Client: The target is a rhodanese domain-containing protein from Gnathostomata: MADCLILNVFCVDSEVSYKQLKTMFPSSSIQLFDVRNPDEFEAGHIPGSTNVPLGELQEALRLSSDQFKQRFGVRAPHKEDSSIVVYCQRGRRSATALDIMWALGFSRARHYAGGYSDWVQREEQ

The starting antibody Fv is: VH: QITLKESGPTLVKPTQTLTLTCTVSGFSLTKYGVHWIRQPPGKALEWLGVIYTNGSTYYNAAFMSRLTITKDNSKNQVVLTMNNMDPVDTATYYCARKSTDTNAFDYWGQGTLVTVSS VL: DIQMTQSPSSLSASVGDRVTITCKASQDIFDLLAWYQQKPGKAPKLLIYDNDERYTGVPDRFSGSGYGTDFTFTISSLQPEDIATYFCQQSLDSSLTFGQGTKLEIK

This is the structural model for those sequences.
């Protein structure tokens, strides 16, 4: 990613910028998960996102595909999917969510590091 | 300025139902959930439950059989109802709001002491 | 439920002392921990959120550190107005839980 921390570290393939996220929305295949608490999600969230709070994430990802769909109303992510993007408010919780997902085998999951804070700021421009 | 204020009875007899009202100002109940938290004298805080902006609720499992939280968005009121009160339920009851910036309780009501005794 | 265990339960210290209070979670909560101060007869006040972030207006003598299950709250130089009970709280699970508190007194 062009705007990751190149100065101090190599660019990490794990991040999605606001611009990249916007280009993914025309595709109905994006799987966007908000790992914030339900209070935060209900106060405002990225359109098209599904709330899977961080504390529930591991259990949710171990559900069968049918159980996941029944619980969240969207298709379950598959371990090989490259369309998985997680976000939170400012990037801390979503980085933790990636660690959980990678440990469970979702090796192509990425996060929107700017989070909902960046989304709101950018959408008002 | 953001405020929350608890009101209701200060004395309840065992087996009776407690009803407390949290009146909020400075924010909309359509934008923020409200939590109920209690503190028995000299003891730890106990989280009771929350009502979210869409009206759904989530309760502490230890209390869920006796607990109902409702709200009226237009009146800026959140109501706690707790059935079958017992002397061990004597506590100061708070309503509180989380901030999305902190994900912590940065706004609390002053609290109201509810005594349960014969 | 995630159990939060504080130690010590009470503590006496002199003005100017460095004070530390620990909080242990029964499972990994990452950095999702808050610290509150509660003075007698008052509602709790938020001091620290996300383990190490000071809330607005909180003096810089208050700090938090840790990750995972083991957390430390520090007052670098105790002041007379810091007499209170201090609580940790996990913010990972929707079923929120608090530590039992540490009562801090001045010698």
């Amino acid at each position: 990613m062009a705007d990751c921390l190149i100065l101090n570290v190599f660019c990490v393939d794990s991040e999605v910028s606001y611009k990249q996220l916007k280009t993914m929305f025309p595709s109905s295949s994006i799987q966007l998960f908000d790992v914030r608490n339900p209070d935060e999600f209900e106060a405002g969230h990225i359109p098209g996102s599904t709330n899977v709070p961080l504390g529930e994430l591991q259990e949710a990802l171990r559900l069968s595909s049918d159980q996941f769909k029944q619980r969240f109303g969207v298709r379950a992510p598959h371990k090989e999917d490259s369309s998985i993007v997680v976000y939170c408010q400012r990037g801390r919780r979503s980085a933790t969510a990636l660690d959980i997902m990678w440990a469970l085998g979702f090796s192509r999951a990425r996060h929107y590091a700017g989070g909902y804070s960046d989304w709101v700021q950018r959408e008002e421009q | 300025q953001i405020t929350l204020k608890e009101s209701g009875p200060t004395l309840v007899k065992p087996t009776q139902t407690l009803t407390l009202t949290c009146t909020v100002s400075g924010f909309s109940l359509t934008k923020y959930g409200v939590h109920w938290i209690r503190q028995p004298p000299g003891k730890a805080l106990e989280w009771l439950g929350v009502i979210y902006t869409n009206g759904s609720t989530y309760y502490n499992a230890a209390f869920m059989s006796r607990l109902t939280i409702t709200k009226d968005n237009s009146k800026n009121q959140v109501v706690l109802t707790m059935n079958n009160m017992d002397p061990v339920d004597t506590a100061t009851y708070y309503c509180a709001r989380k901030s999305t910036d902190t994900n912590a309780f940065d706004y609390w009501g002053q609290g109201t002491l509810v005594t349960v005794s014969s | 439920d995630i159990q939060m265990t504080q130690s010590p339960s009470s503590l006496s210290a002199s003005v100017g002392d460095r004070v530390t209070i620990t909080c242990k979670a029964s499972q990994d909560i990452f950095d999702l921990l808050a610290w509150y101060q509660q003075k007698p007869g008052k509602a709790p006040k938020l001091l620290i959120y996300d383990n190490d972030e000071r809330y607005t207006g909180v003096p810089d003598r208050f700090s938090g550190s840790g990750y995972g299950t083991d957390f430390t709250f520090t007052i670098s130089s105790l002041q007379p107005e810091d007499i209170a009970t201090y609580f940790c709280q996990q913010s990972l699970d929707s079923s929120l839980t608090f530590g039992q508190g540490t009562k801090l007194e001045i010698k």

Consultant: All structures and binding effects here come from computation rather than measurement.

Client: Numbering each chain sequentially, the first candidate has heavy-chain N103Q and light-chain F30E. N103 hydrogen-bonds to target N37, and F30 rests against target T96. What happens?

Consultant: The pair is predicted to weaken binding, so the start remains the working design. No reliable pose emerges. Glutamine may be too long for the hydrogen bond, or glutamate may poorly replace a nonpolar ring.

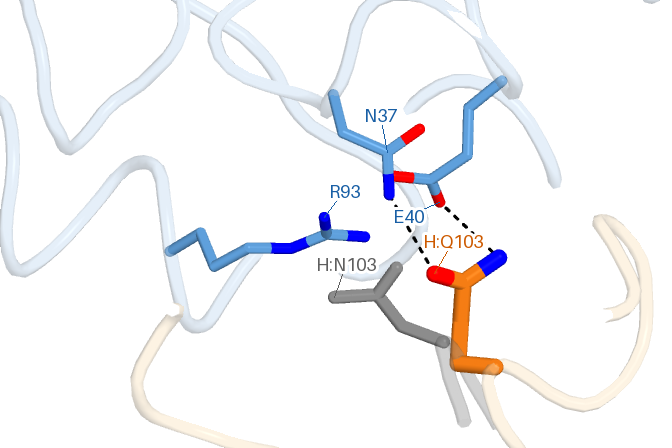
Heavy-chain N103Q near target N37, E40 and R93, with the old side chain gray, the new one orange and target residues blue. Each close-up shows one of several predicted models, with close polar atoms joined by dashes; the text counts only contacts that most of the models share.

Client: What about heavy-chain K31Y with light-chain D52S? K31 grazes target A43, while D52 forms a salt bridge with target R92.

Consultant: Computed binding goes down, and the new contacts are uncertain. Serine cannot balance the arginine's charge, which is a plausible cause, but the tyrosine could contribute too.

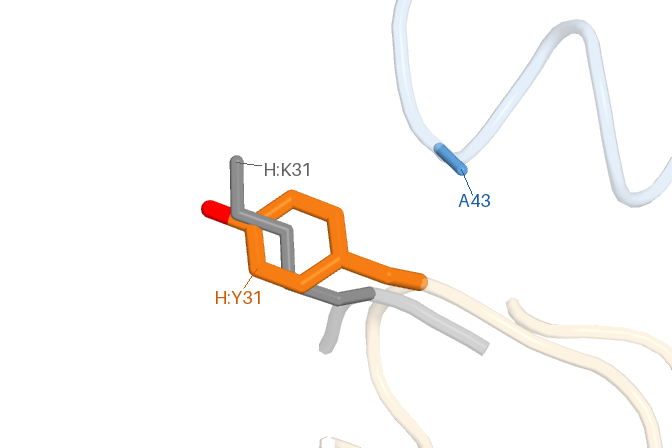
Heavy-chain K31Y beside target A43.

Client: Light-chain D31 also forms a salt bridge with target R92. How does D31S fare alone?

Consultant: It is computed to be unfavorable. The pose is unresolved, but this single change suggests that a small neutral hydroxyl cannot substitute for a carboxylate beside that arginine.

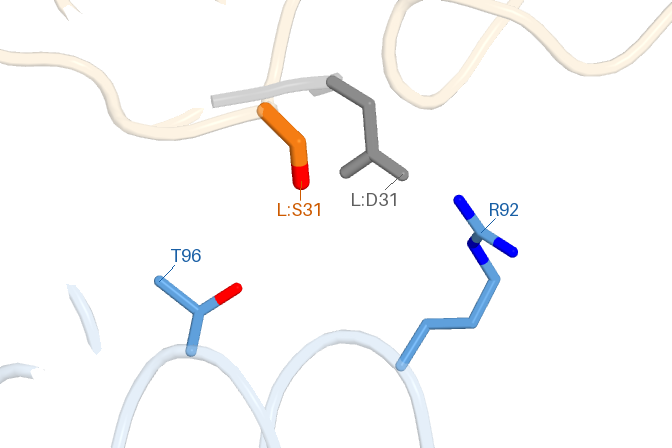
Light-chain D31S with target R92 and T96.

Client: Heavy-chain N54, in CDR-H2, lies against target E42 and hydrogen-bonds to it. What does N54K do?

Consultant: It is predicted to strengthen binding and joins the working design. K54 hydrogen-bonds to target E42 through its backbone, and heavy-chain D101 gains a backbone hydrogen bond to target R90. A positive charge probably suits this acidic patch, although the lysine forms no modelled salt bridge.

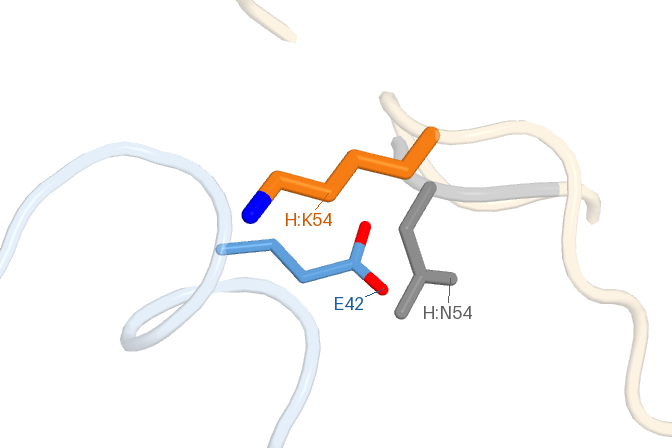
Heavy-chain N54K beside target E42.

Client: In that design, light-chain F30 touches target L54, T96 and I100, and light-chain D31 still pairs with target R92. What about F30T with D31T?

Consultant: Computed binding goes down sharply, with no dependable pose. Threonine likely covers too little of that largely nonpolar patch at position 30, and at position 31 it removes the charge, as serine does.

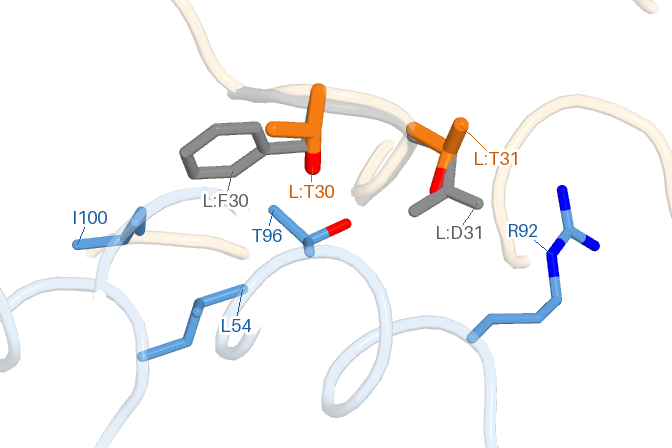
Light-chain F30T and D31T laid onto the earlier design's pose, with target L54, R92, T96 and I100.

Client: In CDR-H3, heavy-chain K98 makes a salt bridge with target D39, and heavy-chain T100 brushes target E40, A43 and Q89. How do K98F and T100P fare together?

Consultant: They are predicted to diminish binding greatly. The antibody cannot be placed with confidence. Phenylalanine removes a charge partner and proline may distort the loop, so either could be responsible.

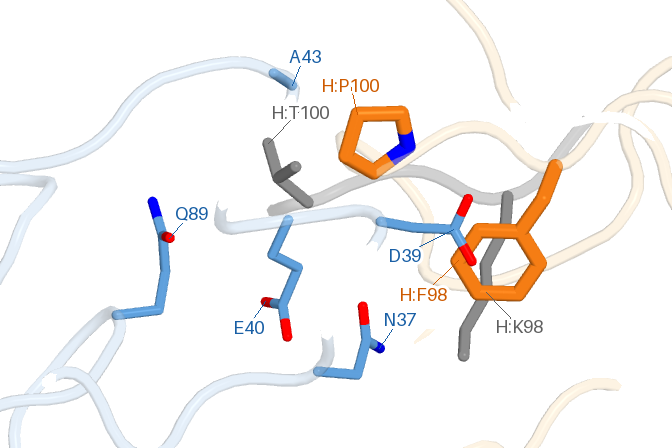
Heavy-chain T100P and K98F with target N37, D39, E40, A43 and Q89.

Client: Light-chain Y49 is a framework residue in slight contact with target R90. What comes of Y49W?

Consultant: This change is computed to be strongly unfavorable and yields no trustworthy pose. Such a slight contact does not explain the loss. Perhaps the larger ring crowds the neighboring CDR-L2.

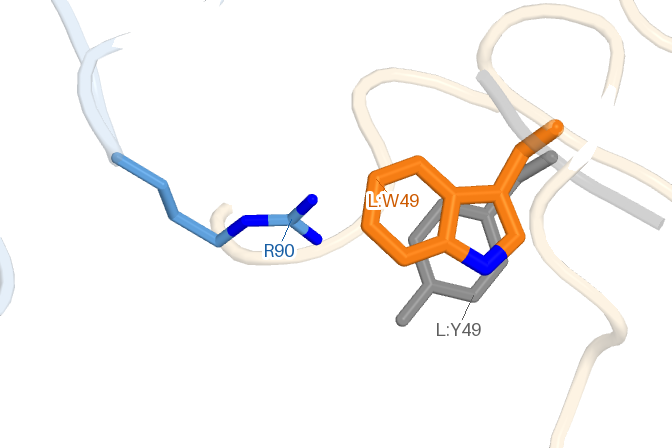
Light-chain Y49W beside target R90.

Client: Another candidate pairs heavy-chain T53L with light-chain F30Y. T53 hydrogen-bonds to target E42 through both backbone and side chain, and F30 covers target L54, T96 and I100. What is the result?

Consultant: It is predicted to weaken binding. The leucine rests against target E42 and A43 without either hydrogen bond, and the tyrosine keeps target T96 and I100 but loses L54. The missing hydrogen bonds are a likely cost, though neither change is isolated.

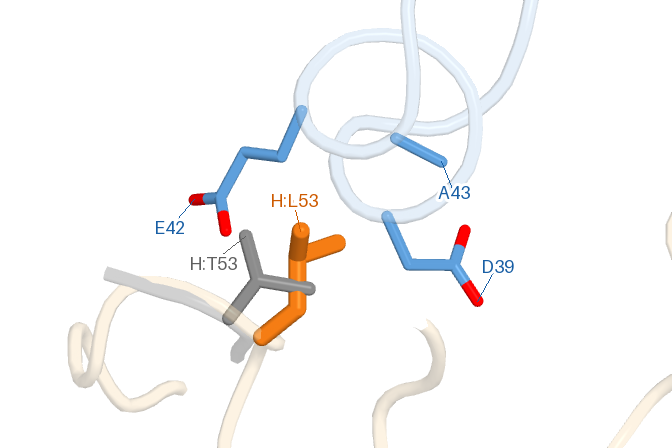
Heavy-chain T53L with target D39, E42 and A43.

Client: And light-chain D50P with S91G? D50 has a salt bridge to target R90 and a backbone hydrogen bond to target R92. The backbone of S91 bonds to target N37.

Consultant: Computed binding goes down steeply, and the arrangement is uncertain. Proline removes both a charge and a backbone hydrogen donor, while glycine may loosen CDR-L3. Both could matter.

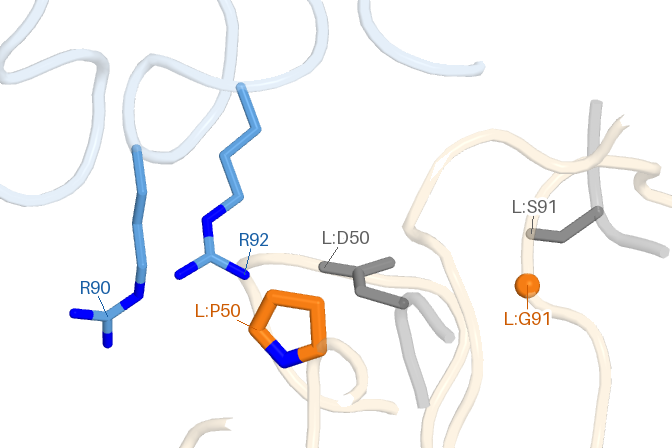
Light-chain D50P and S91G with target R90 and R92.

Client: What if heavy-chain K31Y comes with heavy-chain K54N? K31 just reaches target A43, and K54 has its backbone bond to target E42.

Consultant: The combination is computed to be highly unfavorable, with no clear pose. Reversing N54K probably accounts for part of that. K31Y now appears in two unfavorable candidates, but its own share is unknown.

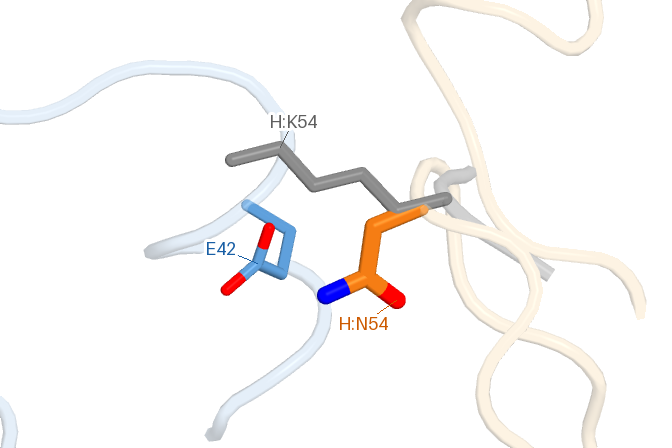
Heavy-chain K54N beside target E42.

Client: How about light-chain D52Q alone, replacing an aspartate paired with target R92?

Consultant: It is predicted to diminish binding. Q52 makes no consistent target contact, and light-chain D50 loses its backbone bond to target R92. As with the candidate containing D52S, this suggests that polarity without negative charge is insufficient here.

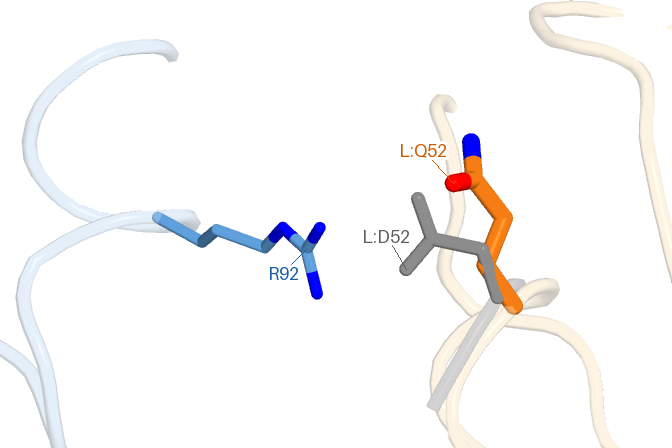
Light-chain D52Q beside target R92.

Client: The working design still carries only heavy-chain N54K. What about adding heavy-chain Y52R and light-chain F30Y? Y52 lies against target P38, D39 and E42, and F30 against target L54, T96 and I100.

Consultant: Together they are predicted to boost binding greatly, and both are carried forward. Each new residue keeps those contacts, and R52 adds a salt bridge to target D39. Heavy-chain T53 trades its bonds to target E42 for packing against target A43 and a bond to that residue's backbone. The backbone of heavy-chain G55 now bonds to target E42.

Arginine plausibly suits the acidic patch, with a long stem for packing and a positive tip. Still, the credit cannot be divided, since F30Y also changes here and its earlier, unfavorable appearance is in another pair.

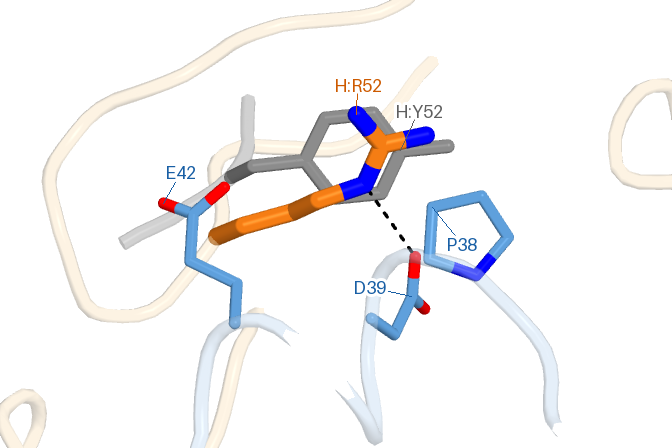
Heavy-chain Y52R with target P38, D39 and E42.

Client: Heavy-chain G55 has that backbone bond to target E42, and light-chain D52 its salt bridge to target R92. What do G55R and D52E do?

Consultant: Computed binding is essentially unchanged, so the working design stays as it is. R55 keeps the backbone bond, E52 only skims target R92, and light-chain D50 again loses its backbone bond to that arginine. Unlike glutamine, glutamate retains a negative charge, which may suffice without a close salt bridge. The two changes could also offset each other.

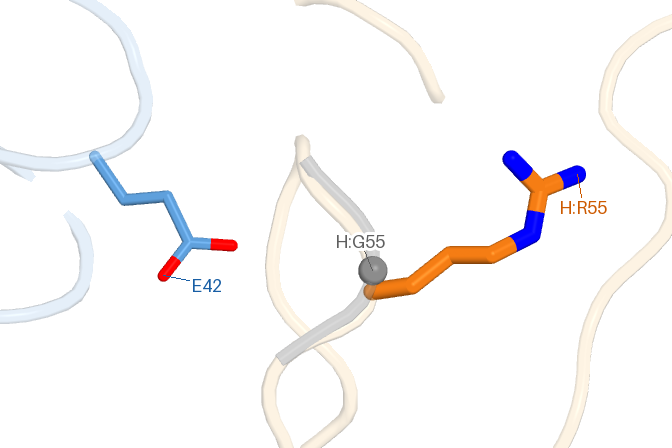
Heavy-chain G55R beside target E42.

Client: What about heavy-chain G33S with light-chain L32Q? G33 has no stable target contact, and L32 sits against target R93.

Consultant: Computed binding goes up, and both changes enter the working design. S33 hydrogen-bonds to target D39, while Q32 stays against target R93. Heavy-chain N103 gains packing with target E40 and R93, and light-chain S91 regains its backbone bond to target N37. However, heavy-chain R52 loses its salt bridge and heavy-chain G55 its backbone bond.

Serine may help by offering the aspartate a hydroxyl, and glutamine may suit charged surroundings better than leucine, but their effects are not separated.

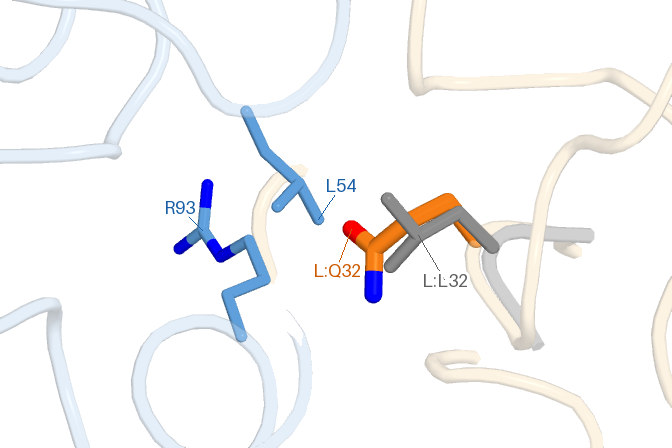
Light-chain L32Q with target L54 and R93.

Client: Which design comes out best overall?

Consultant: The one with heavy-chain G33S, Y52R and N54K and light-chain F30Y and L32Q. It is predicted to bind far more strongly than the start, with a confidently modelled interface. Its sequence is: VH: QITLKESGPTLVKPTQTLTLTCTVSGFSLTKYSVHWIRQPPGKALEWLGVIRTKGSTYYNAAFMSRLTITKDNSKNQVVLTMNNMDPVDTATYYCARKSTDTNAFDYWGQGTLVTVSS VL: DIQMTQSPSSLSASVGDRVTITCKASQDIYDQLAWYQQKPGKAPKLLIYDNDERYTGVPDRFSGSGYGTDFTFTISSLQPEDIATYFCQQSLDSSLTFGQGTKLEIK

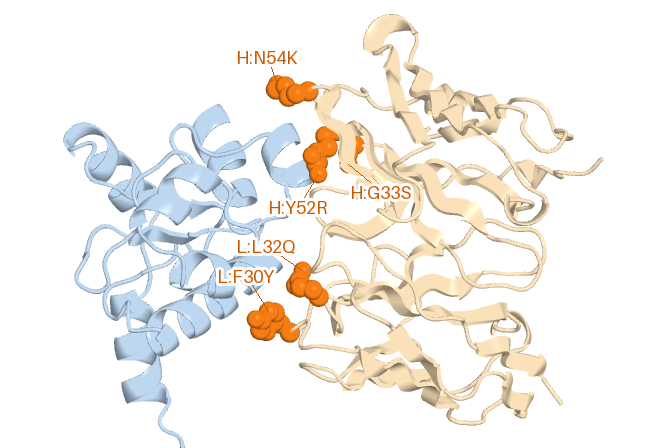
The whole final complex, with the target pale blue, the binder pale orange and side chains that differ from the start as orange spheres.

Client: So what does this target want from a binder?

Consultant: The predictions favor matching two oppositely charged patches. Around target D39 and E42, they favor positive side chains at heavy-chain 52, 54 and 98, supported by hydrogen bonds from heavy-chain S33, H35, T53 and S56. Around target R90 and R92, they favor acidic side chains at light-chain 31, 50, 52 and 53, with the most direct evidence at 31 and 52.

Beyond charge, they favor an aromatic ring at light-chain 30 over target L54, T96 and I100. In the best design, light-chain L92 and Q32 add packing, and heavy-chain N103 and light-chain S91 hydrogen-bond to target N37.

The predictions argue against neutralizing the light-chain acids or putting tryptophan at light-chain 49. Less certainly, because these changes come in pairs, they disfavor a small or acidic residue at light-chain 30, nonpolar replacements at heavy-chain 53 and 98, and proline at heavy-chain 100 or light-chain 50.